Scientist: An arginine stands out among the mostly greasy helices of this site, on a putative TetR-family transcriptional regulator from Mycobacteroides abscessus.

The target sequence is: MDDLLKAVCVEIQRRRAAEWAKLLNPVTTGSDVAADELATILARYVSDSCNAHSVTGKLARAHHALMVIAQHRPVLHLSLAEENREHVRLLREALQRMKASASHLDAVLVSKYLTGAVAEQLAIPDAGLAPQADITALLAALT

The starting nanobody is: DVQLVESGGGLVQPGGSLRLSCAASESISDIFFLAWYRQGPGEQRELVAVIFDGGSTAYADSVKGRFTISRDNAKNMVYLLMSNLRPEDTAVYYCNRLFFDPWGQGTQVTVSS

Co-folded model of the target and the binder:
């Protein structure tokens, strides 16, 4: 049981990492980016994650289900922690194109907003989430 | 969205075989994995077998070598061929995408002497 669950978790993580990298590639390989441009890209991530028909959305649902399962399946803890660290690392690289001094903590805070926004929207579709405005304000506070 | 309906369960004796079917309401060709789960009396739902969109499979150790998951994308079907059944395989079996919220009613498999 645990080996099967771990194998599925790793495959979901591989696919999520590919989607995350594809989203951030224009930022991390391009010129410096304005805060509102980065906010638009990150807001699209939230929107895609909540779209039941998109690859990103299907993977987001699977990821959030794994997070719930991990509460009583310790075999998933290391794998999920490693995924989170890589997610945050790539986000920090993108933030550094906006502000070269962006810290690990800056990336953690943005990552927690993104994760929370997706989780809330998946659970409560009518919650009135405003990811563009929220992310814009968050990124402005970093600069 | 995609509706998944399980069938093919029943009462079998130990050592017997059974094939479960899962009918999808829409195309499954671009769904990156499909799985069979089971839930015994008073137990949590557990993953039994998974098939990925590339055709690779993985199994719980307790069923490896006895169960085979397969998919027929043209017919929008997922199957679980169960062989050499044991009393501990008694459960309600569910077909789903990994952790997708709506579960079907499942199909009861009872292995009894």
């Amino acid at each position: 049981m645990d080996d099967l669950l771990k194998a599925v978790c790793v495959e979901i993580q591989r696919r999520r990492a590919a989607e995350w990298a594809k989203l951030l590639n224009p930022v991390t390989t391009g010129s410096d980016v304005a805060a509102d441009e980065l906010a638009t890209i990150l807001a699209r991530y939230v929107s895609d994650s909540c779209n039941a028909h998109s690859v990103t959305g299907k993977l987001a649902r699977a990821h959030h289900a794994l997070m719930v399962i991990a509460q009583h399946r310790p075999v998933l803890h290391l794998s999920l922690a490693e995924e989170n660290r890589e997610h945050v690392r790539l986000l920090r690289e993108a933030l550094q194109r906006m502000k070269a001094s962006a810290s690990h903590l800056d990336a953690v805070l943005v990552s927690k907003y993104l994760t929370g926004a997706v989780a809330e929207q998946l659970a409560i579709p009518d919650a009135g989430l405003a990811p563009q405005a929220d992310i814009t304000a968050l990124l402005a506070a970093l600069t | 969205d995609v509706q998944l309906v399980e069938s093919g369960g029943g009462l079998v004796q130990p050592g017997g075989s059974l094939r479960l079917s899962c009918a999808a309401s829409e195309s499954i060709s671009d769904i990156f994995f499909l799985a069979w789960y089971r839930q015994g009396p008073g137990e949590q739902r557990e993953l039994v077998a998974v098939i990925f969109d590339g055709g690779s499979t993985a199994y719980a150790d307790s069923v490896k070598g006895r169960f085979t998951i397969s998919r027929d994308n043209a017919k929008n079907m997922v199957y679980l061929l169960m062989s050499n059944l044991r009393p501990e395989d008694t459960a309600v079996y569910y077909c789903n995408r990994l952790f997708f919220d709506p579960w079907g009613q499942g199909t009861q498999v009872t292995v009894s002497s």

Colleague: That arginine is the target's R15. Numbering is sequential along each chain, with no antibody scheme. Swaps are always in the nanobody, and the residues they touch are the target's. All structures and outcomes here are model predictions, plausible but unmeasured.

Scientist: In CDR2, A58 grazes the target's L4, while F100 in CDR3 rests on R61. Is A58L/F100S likely to hurt binding?

Colleague: No, it should help, and it becomes the baseline. L58 lies against the target's A7 and V8, S100 has no stable partner, and the binder's S56 gains a hydrogen bond to R15. Leucine plausibly reaches nonpolar surface that alanine cannot, though the swaps share the credit.

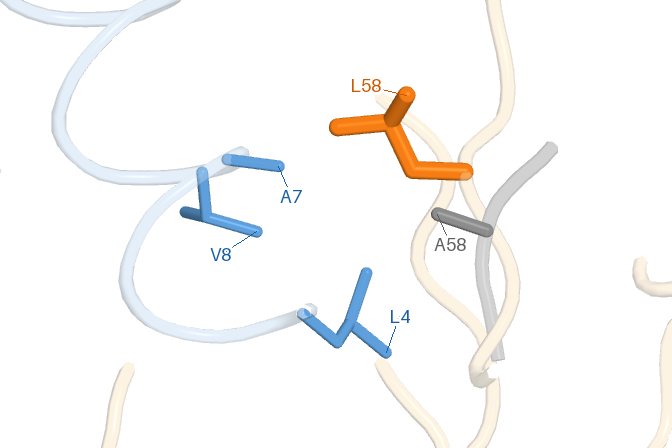
A58L beside the target's L4, A7 and V8, with the old side chain gray, the new orange and target residues blue. Here and below, any dashes link polar atoms that lie close in one sampled model; only those that persist from model to model count as bonds in the text.

Scientist: V50 in CDR2 sits on V8, and L98 in CDR3 brushes I12. What's your verdict on V50D/L98W?

Colleague: A predicted hindrance. W98 finds A62 and A65, but D50 only skims L4 and V8. An unpaired charge beside greasy residues is probably costly.

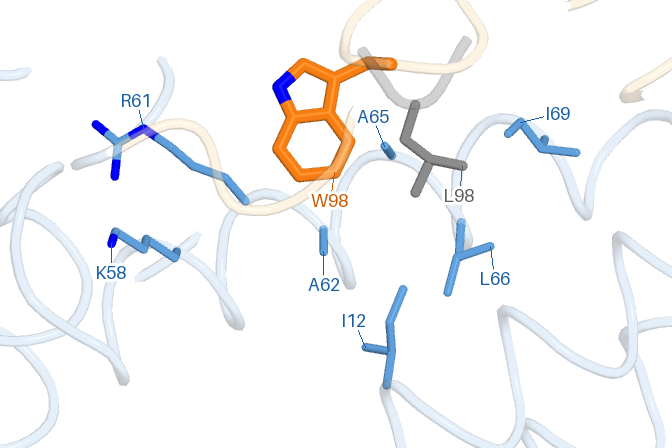
L98W with the target's I12, A62 and A65.

Scientist: In CDR1, S29 has no steady partner and F32 leans on K58 and L59. How would you classify S29Y/F32Q?

Colleague: Affinity-reducing, by prediction. Y29 finds no partner either, and Q32 keeps the same neighbors. A polar amide may suit leucine and the lysine's carbon chain less well.

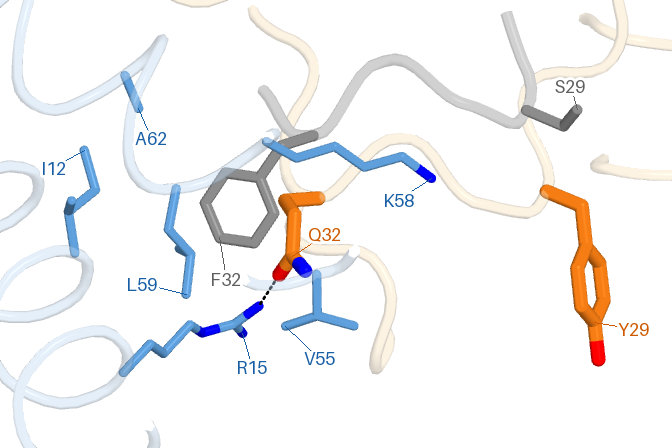
S29Y/F32Q near the target's K58 and L59.

Scientist: F33 in CDR1 makes no lasting contact, and D53 in CDR2 barely reaches R15. Would F33Y/D53E bind less well than the baseline?

Colleague: No, about as well in the model, so the baseline stays. Y33 meets I12 and A62, while E53 forms a salt bridge with K58 and a backbone hydrogen bond with R15. The added contacts don't explain the flat result.

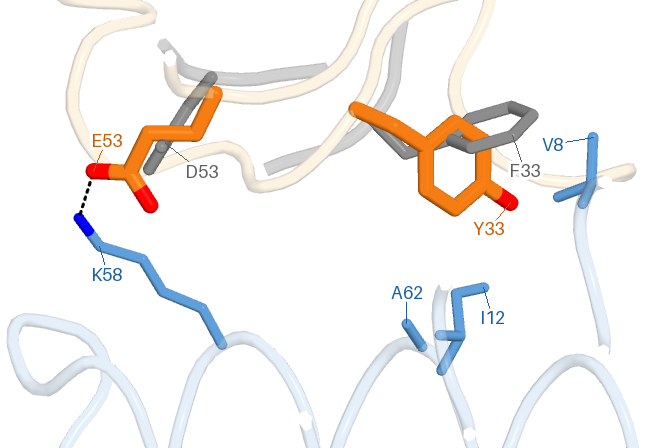
F33Y/D53E with the target's I12, K58 and A62.

Scientist: D53 still just grazes R15, and L58 covers A7 and V8. Is D53L/L58I likely to hurt?

Colleague: Yes, it likely hurts badly. No reliable pose emerges, so there are no contacts to read. Removing an acid near the target's positive charges could matter, as could isoleucine's branching close to the backbone.

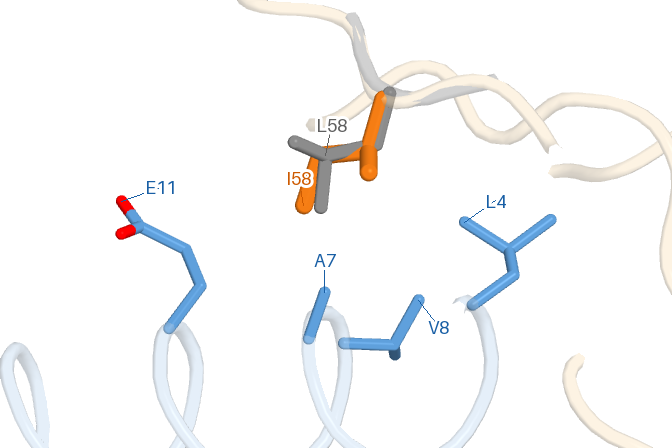
L58I and the target's L4, A7, V8 and E11.

Scientist: F32 lies against K58 and L59, and S56 in CDR2 hydrogen-bonds to R15. Is F32L/S56V a help, a hindrance or neither?

Colleague: A predicted help, and the new baseline. L32 keeps both neighbors, while V56 only brushes E11 and R15. The binder's F33 now reaches L59, and D53 gains a backbone hydrogen bond with R15. Perhaps the smaller leucine lets the loops settle closer.

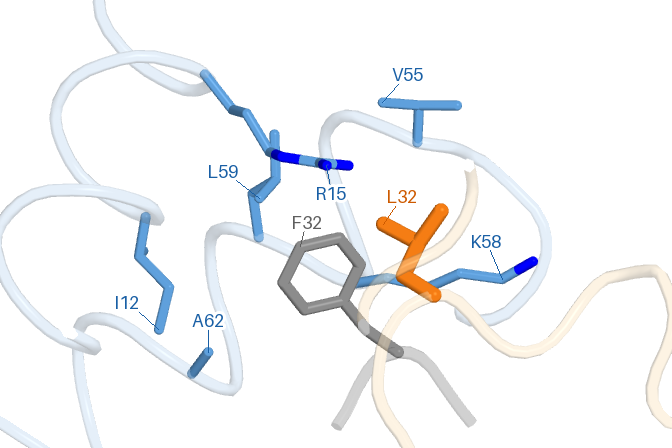
F32L among the target's R15, K58 and L59.

Scientist: F52 in CDR2 spans V8, E11 and R15, and F99 in CDR3 contacts L5, A65, L66 and I69. Where does F52Y/F99L fall?

Colleague: It is predicted to reduce affinity sharply. Y52 retains only E11, L99 loses L5, and D53's bond with R15 disappears. The added hydroxyl may fit poorly, and leucine may lack the ring's reach.

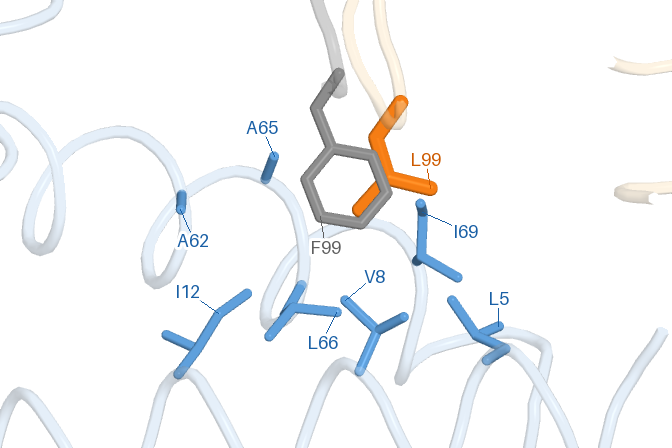
F99L with the target's L5, A65, L66 and I69.

Scientist: D30 in CDR1 has a backbone hydrogen bond with K58, and F52 has those same partners. Would D30N/F52W bind less well?

Colleague: Yes, far less well, the model suggests. N30 bonds to H53 instead, and W52 leaves V8 and E11 for L59, keeping R15. The F33 contact with L59 and the D53 bond with R15 both go, so the larger ring may disturb neighboring loops.

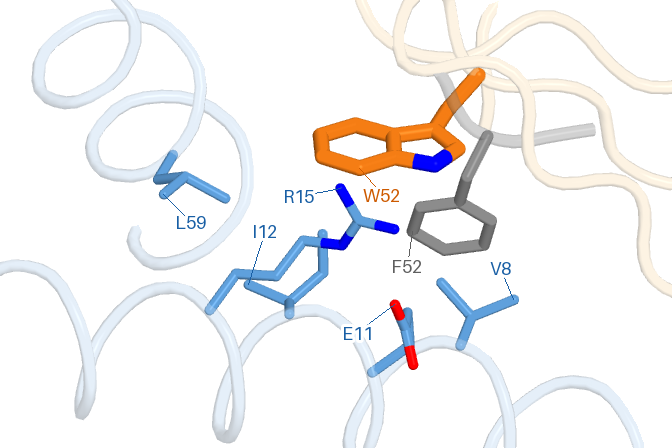
F52W with the target's V8, E11, R15 and L59.

Scientist: The binder's Y59 skims L4, and F99 sits among L5, A65, L66 and I69. Should Y59W/F99M hurt the interaction?

Colleague: Yes, it likely does. W59 still hardly touches L4, and M99 keeps only I69. Flexible methionine probably fills that patch less well than phenylalanine.

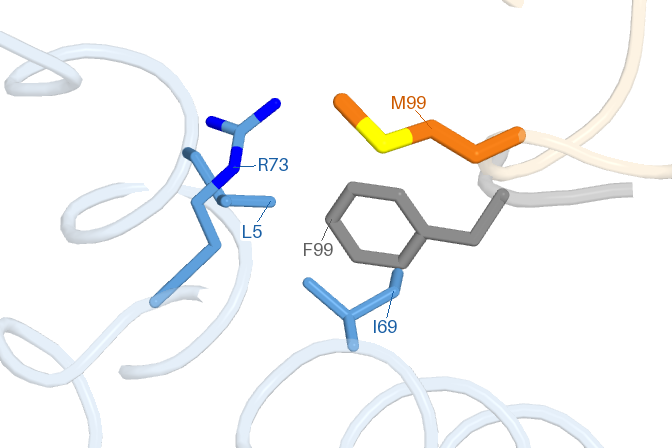
F99M near the target's L5, I69 and R73, with the old binder laid onto the new pose.

Scientist: With D30 bonded to K58 and F99 in that same patch, what's the verdict on D30N/F99W?

Colleague: A hindrance, as modelled. N30 preserves the backbone bond, but W99 holds only I69, while the binder's L98 moves onto L66 and I69. Shape seems to count for more than bulk, though the lost charge may contribute.

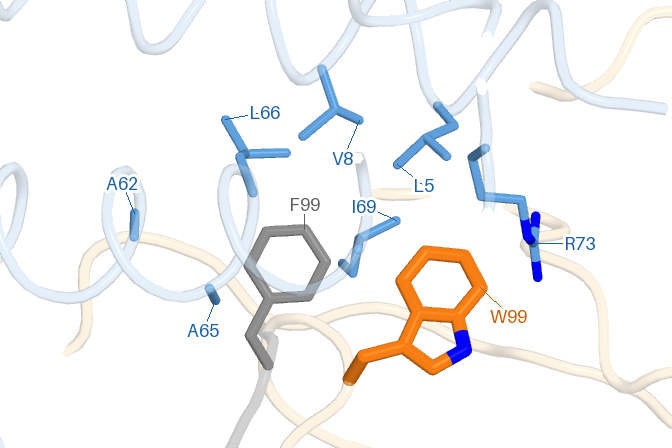
F99W with the target's L5, A65, L66 and I69.

Scientist: L32 touches K58 and L59, and V50 touches V8. How do you class L32I/V50P?

Colleague: Strongly affinity-reducing, in the prediction. P50 contacts L4 and V8, but I32 and the binder's F33 both lose L59, and D53 loses its bond with R15. Proline may distort its strand, and isoleucine may fit differently from leucine.

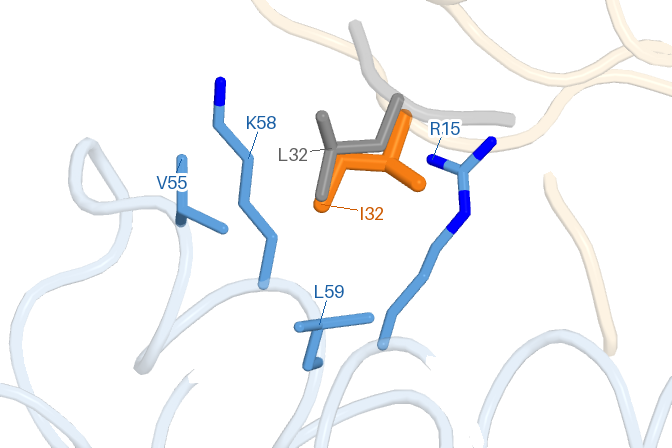
L32I beside the target's K58 and L59.

Scientist: F33 now rests on L59 and A62, while G54 in CDR2 touches nothing consistently. Would F33L/G54D bind less well?

Colleague: No, it is expected to bind better, and it becomes the baseline. The pose shifts: L33 meets I12, and D54 forms a salt bridge with R15. The binder's D30 trades K58 for H53, and its framework R45 gains a backbone hydrogen bond with R73. Charge pairing is a plausible reason, but neither swap is isolated.

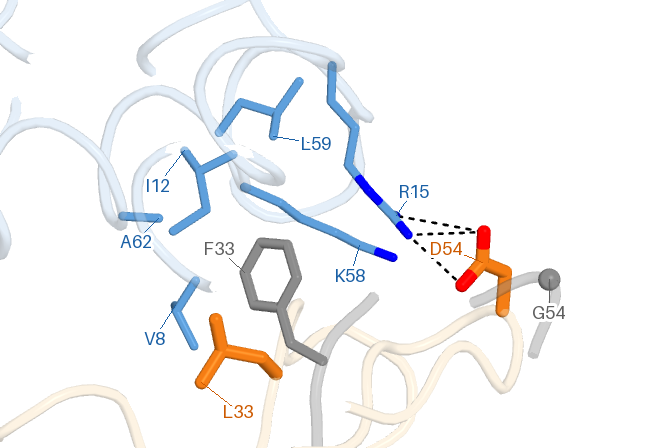
F33L/G54D with the target's I12, R15, L59 and A62.

Scientist: L32 remains on K58 and L59, and F52 now lies along E11, I12 and R15. Is L32G/F52W likely to hurt?

Colleague: Yes, it probably does. W52 keeps those partners, but G32 barely reaches K58, L33 leaves I12, and D53 loses a salt bridge with R15. Glycine presumably leaves a gap that tryptophan cannot offset.

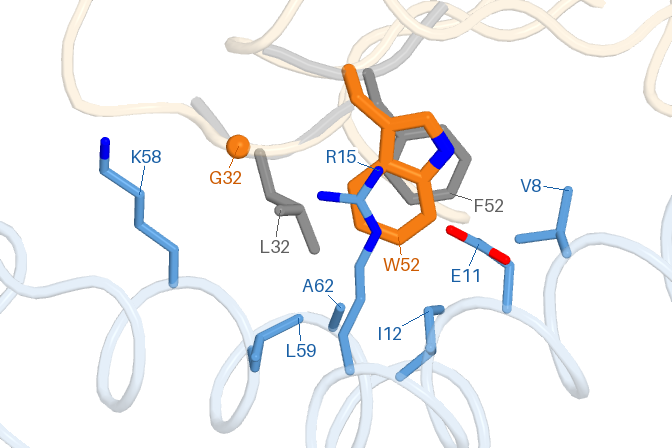
L32G/F52W with the target's E11, I12, R15, K58 and L59.

Scientist: D54 pairs with R15, and L58 covers A7 and V8. Does D54G/L58A help, hinder or neither?

Colleague: It is predicted to hinder. G54 loses the salt bridge, and A58 merely grazes L4. This suggests that at least one of those earlier swaps matters, without saying which.

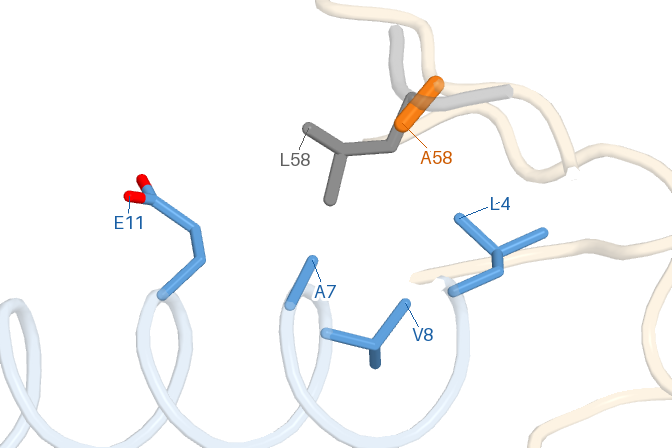
L58A with the target's L4, A7 and V8.

Scientist: L58 is on A7 and V8, and L98 now contacts A65, L66 and I69. How would you classify L58V/L98G?

Colleague: Affinity-reducing, according to the model. V58 reaches only L4, and G98 has no stable contact. The binder's F99 moves onto V8, I12 and A65, apparently too little to replace the lost nonpolar packing.

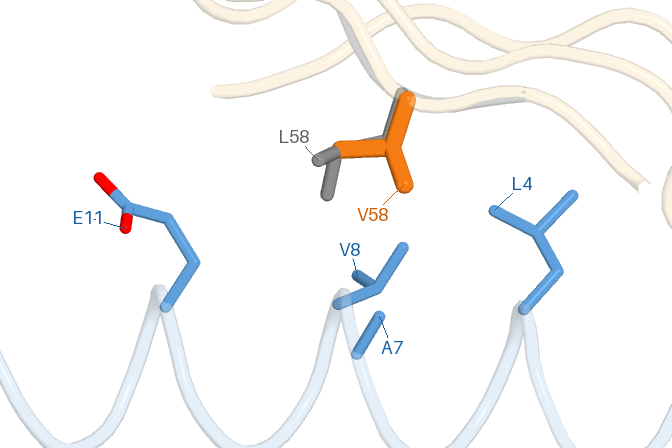
L58V with the target's L4, A7 and V8.

Scientist: D30 touches and hydrogen-bonds to H53, and L58 sits on A7 and V8. Would D30P/L58F bind less well?

Colleague: No, about as well by prediction, so the baseline stands. F58 extends to L4 and E11 as well, while P30 touches H53 without the hydrogen bond, and R45 loses its bond with R73. Gains and losses may cancel.

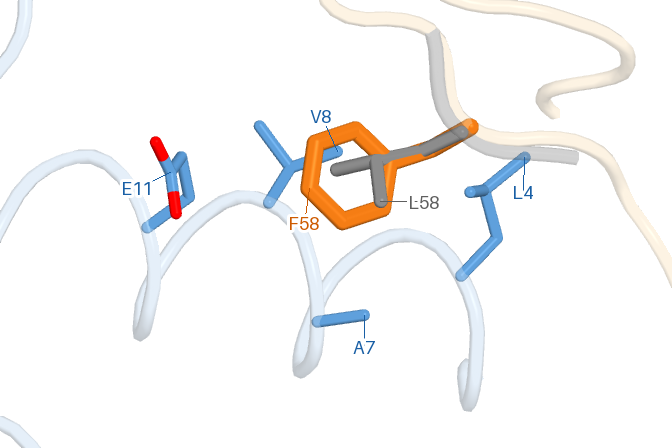
L58F with the target's L4, A7, V8 and E11.

Scientist: Which design comes out best overall?

Colleague: The one carrying F32L/F33L/G54D/S56V/A58L/F100S, predicted to bind far better than the start, with a confidently modelled interface.

Its sequence is: DVQLVESGGGLVQPGGSLRLSCAASESISDILLLAWYRQGPGEQRELVAVIFDDGVTLYADSVKGRFTISRDNAKNMVYLLMSNLRPEDTAVYYCNRLFSDPWGQGTQVTVSS

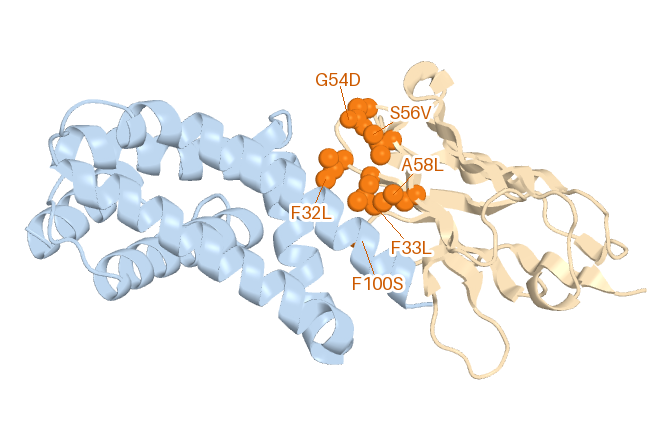
The final complex, with the target pale blue, the binder pale orange and side chains that differ from the start as orange spheres.

Scientist: So what does this target want from a binder?

Colleague: The predictions favor nonpolar packing with acids alongside. The binder's L47, V50 and L58 cover the target's L4, L5, A7 and V8, and F52 lies along E11, I12 and R15. Leucines at binder positions 32 and 33 meet K58, L59 and I12, while L98 and F99 cover the patch around I69. The binder's D53 and D54 pair with R15, and D53 also with K58.

Since the swaps came in pairs, the warnings are inferences. The predictions disfavor charge or proline at binder position 50, larger rings at 52, a greasy residue at 53, glycine at 32 or 98, and replacing F99. At 58, they favor the reach of leucine or phenylalanine over alanine, valine or isoleucine.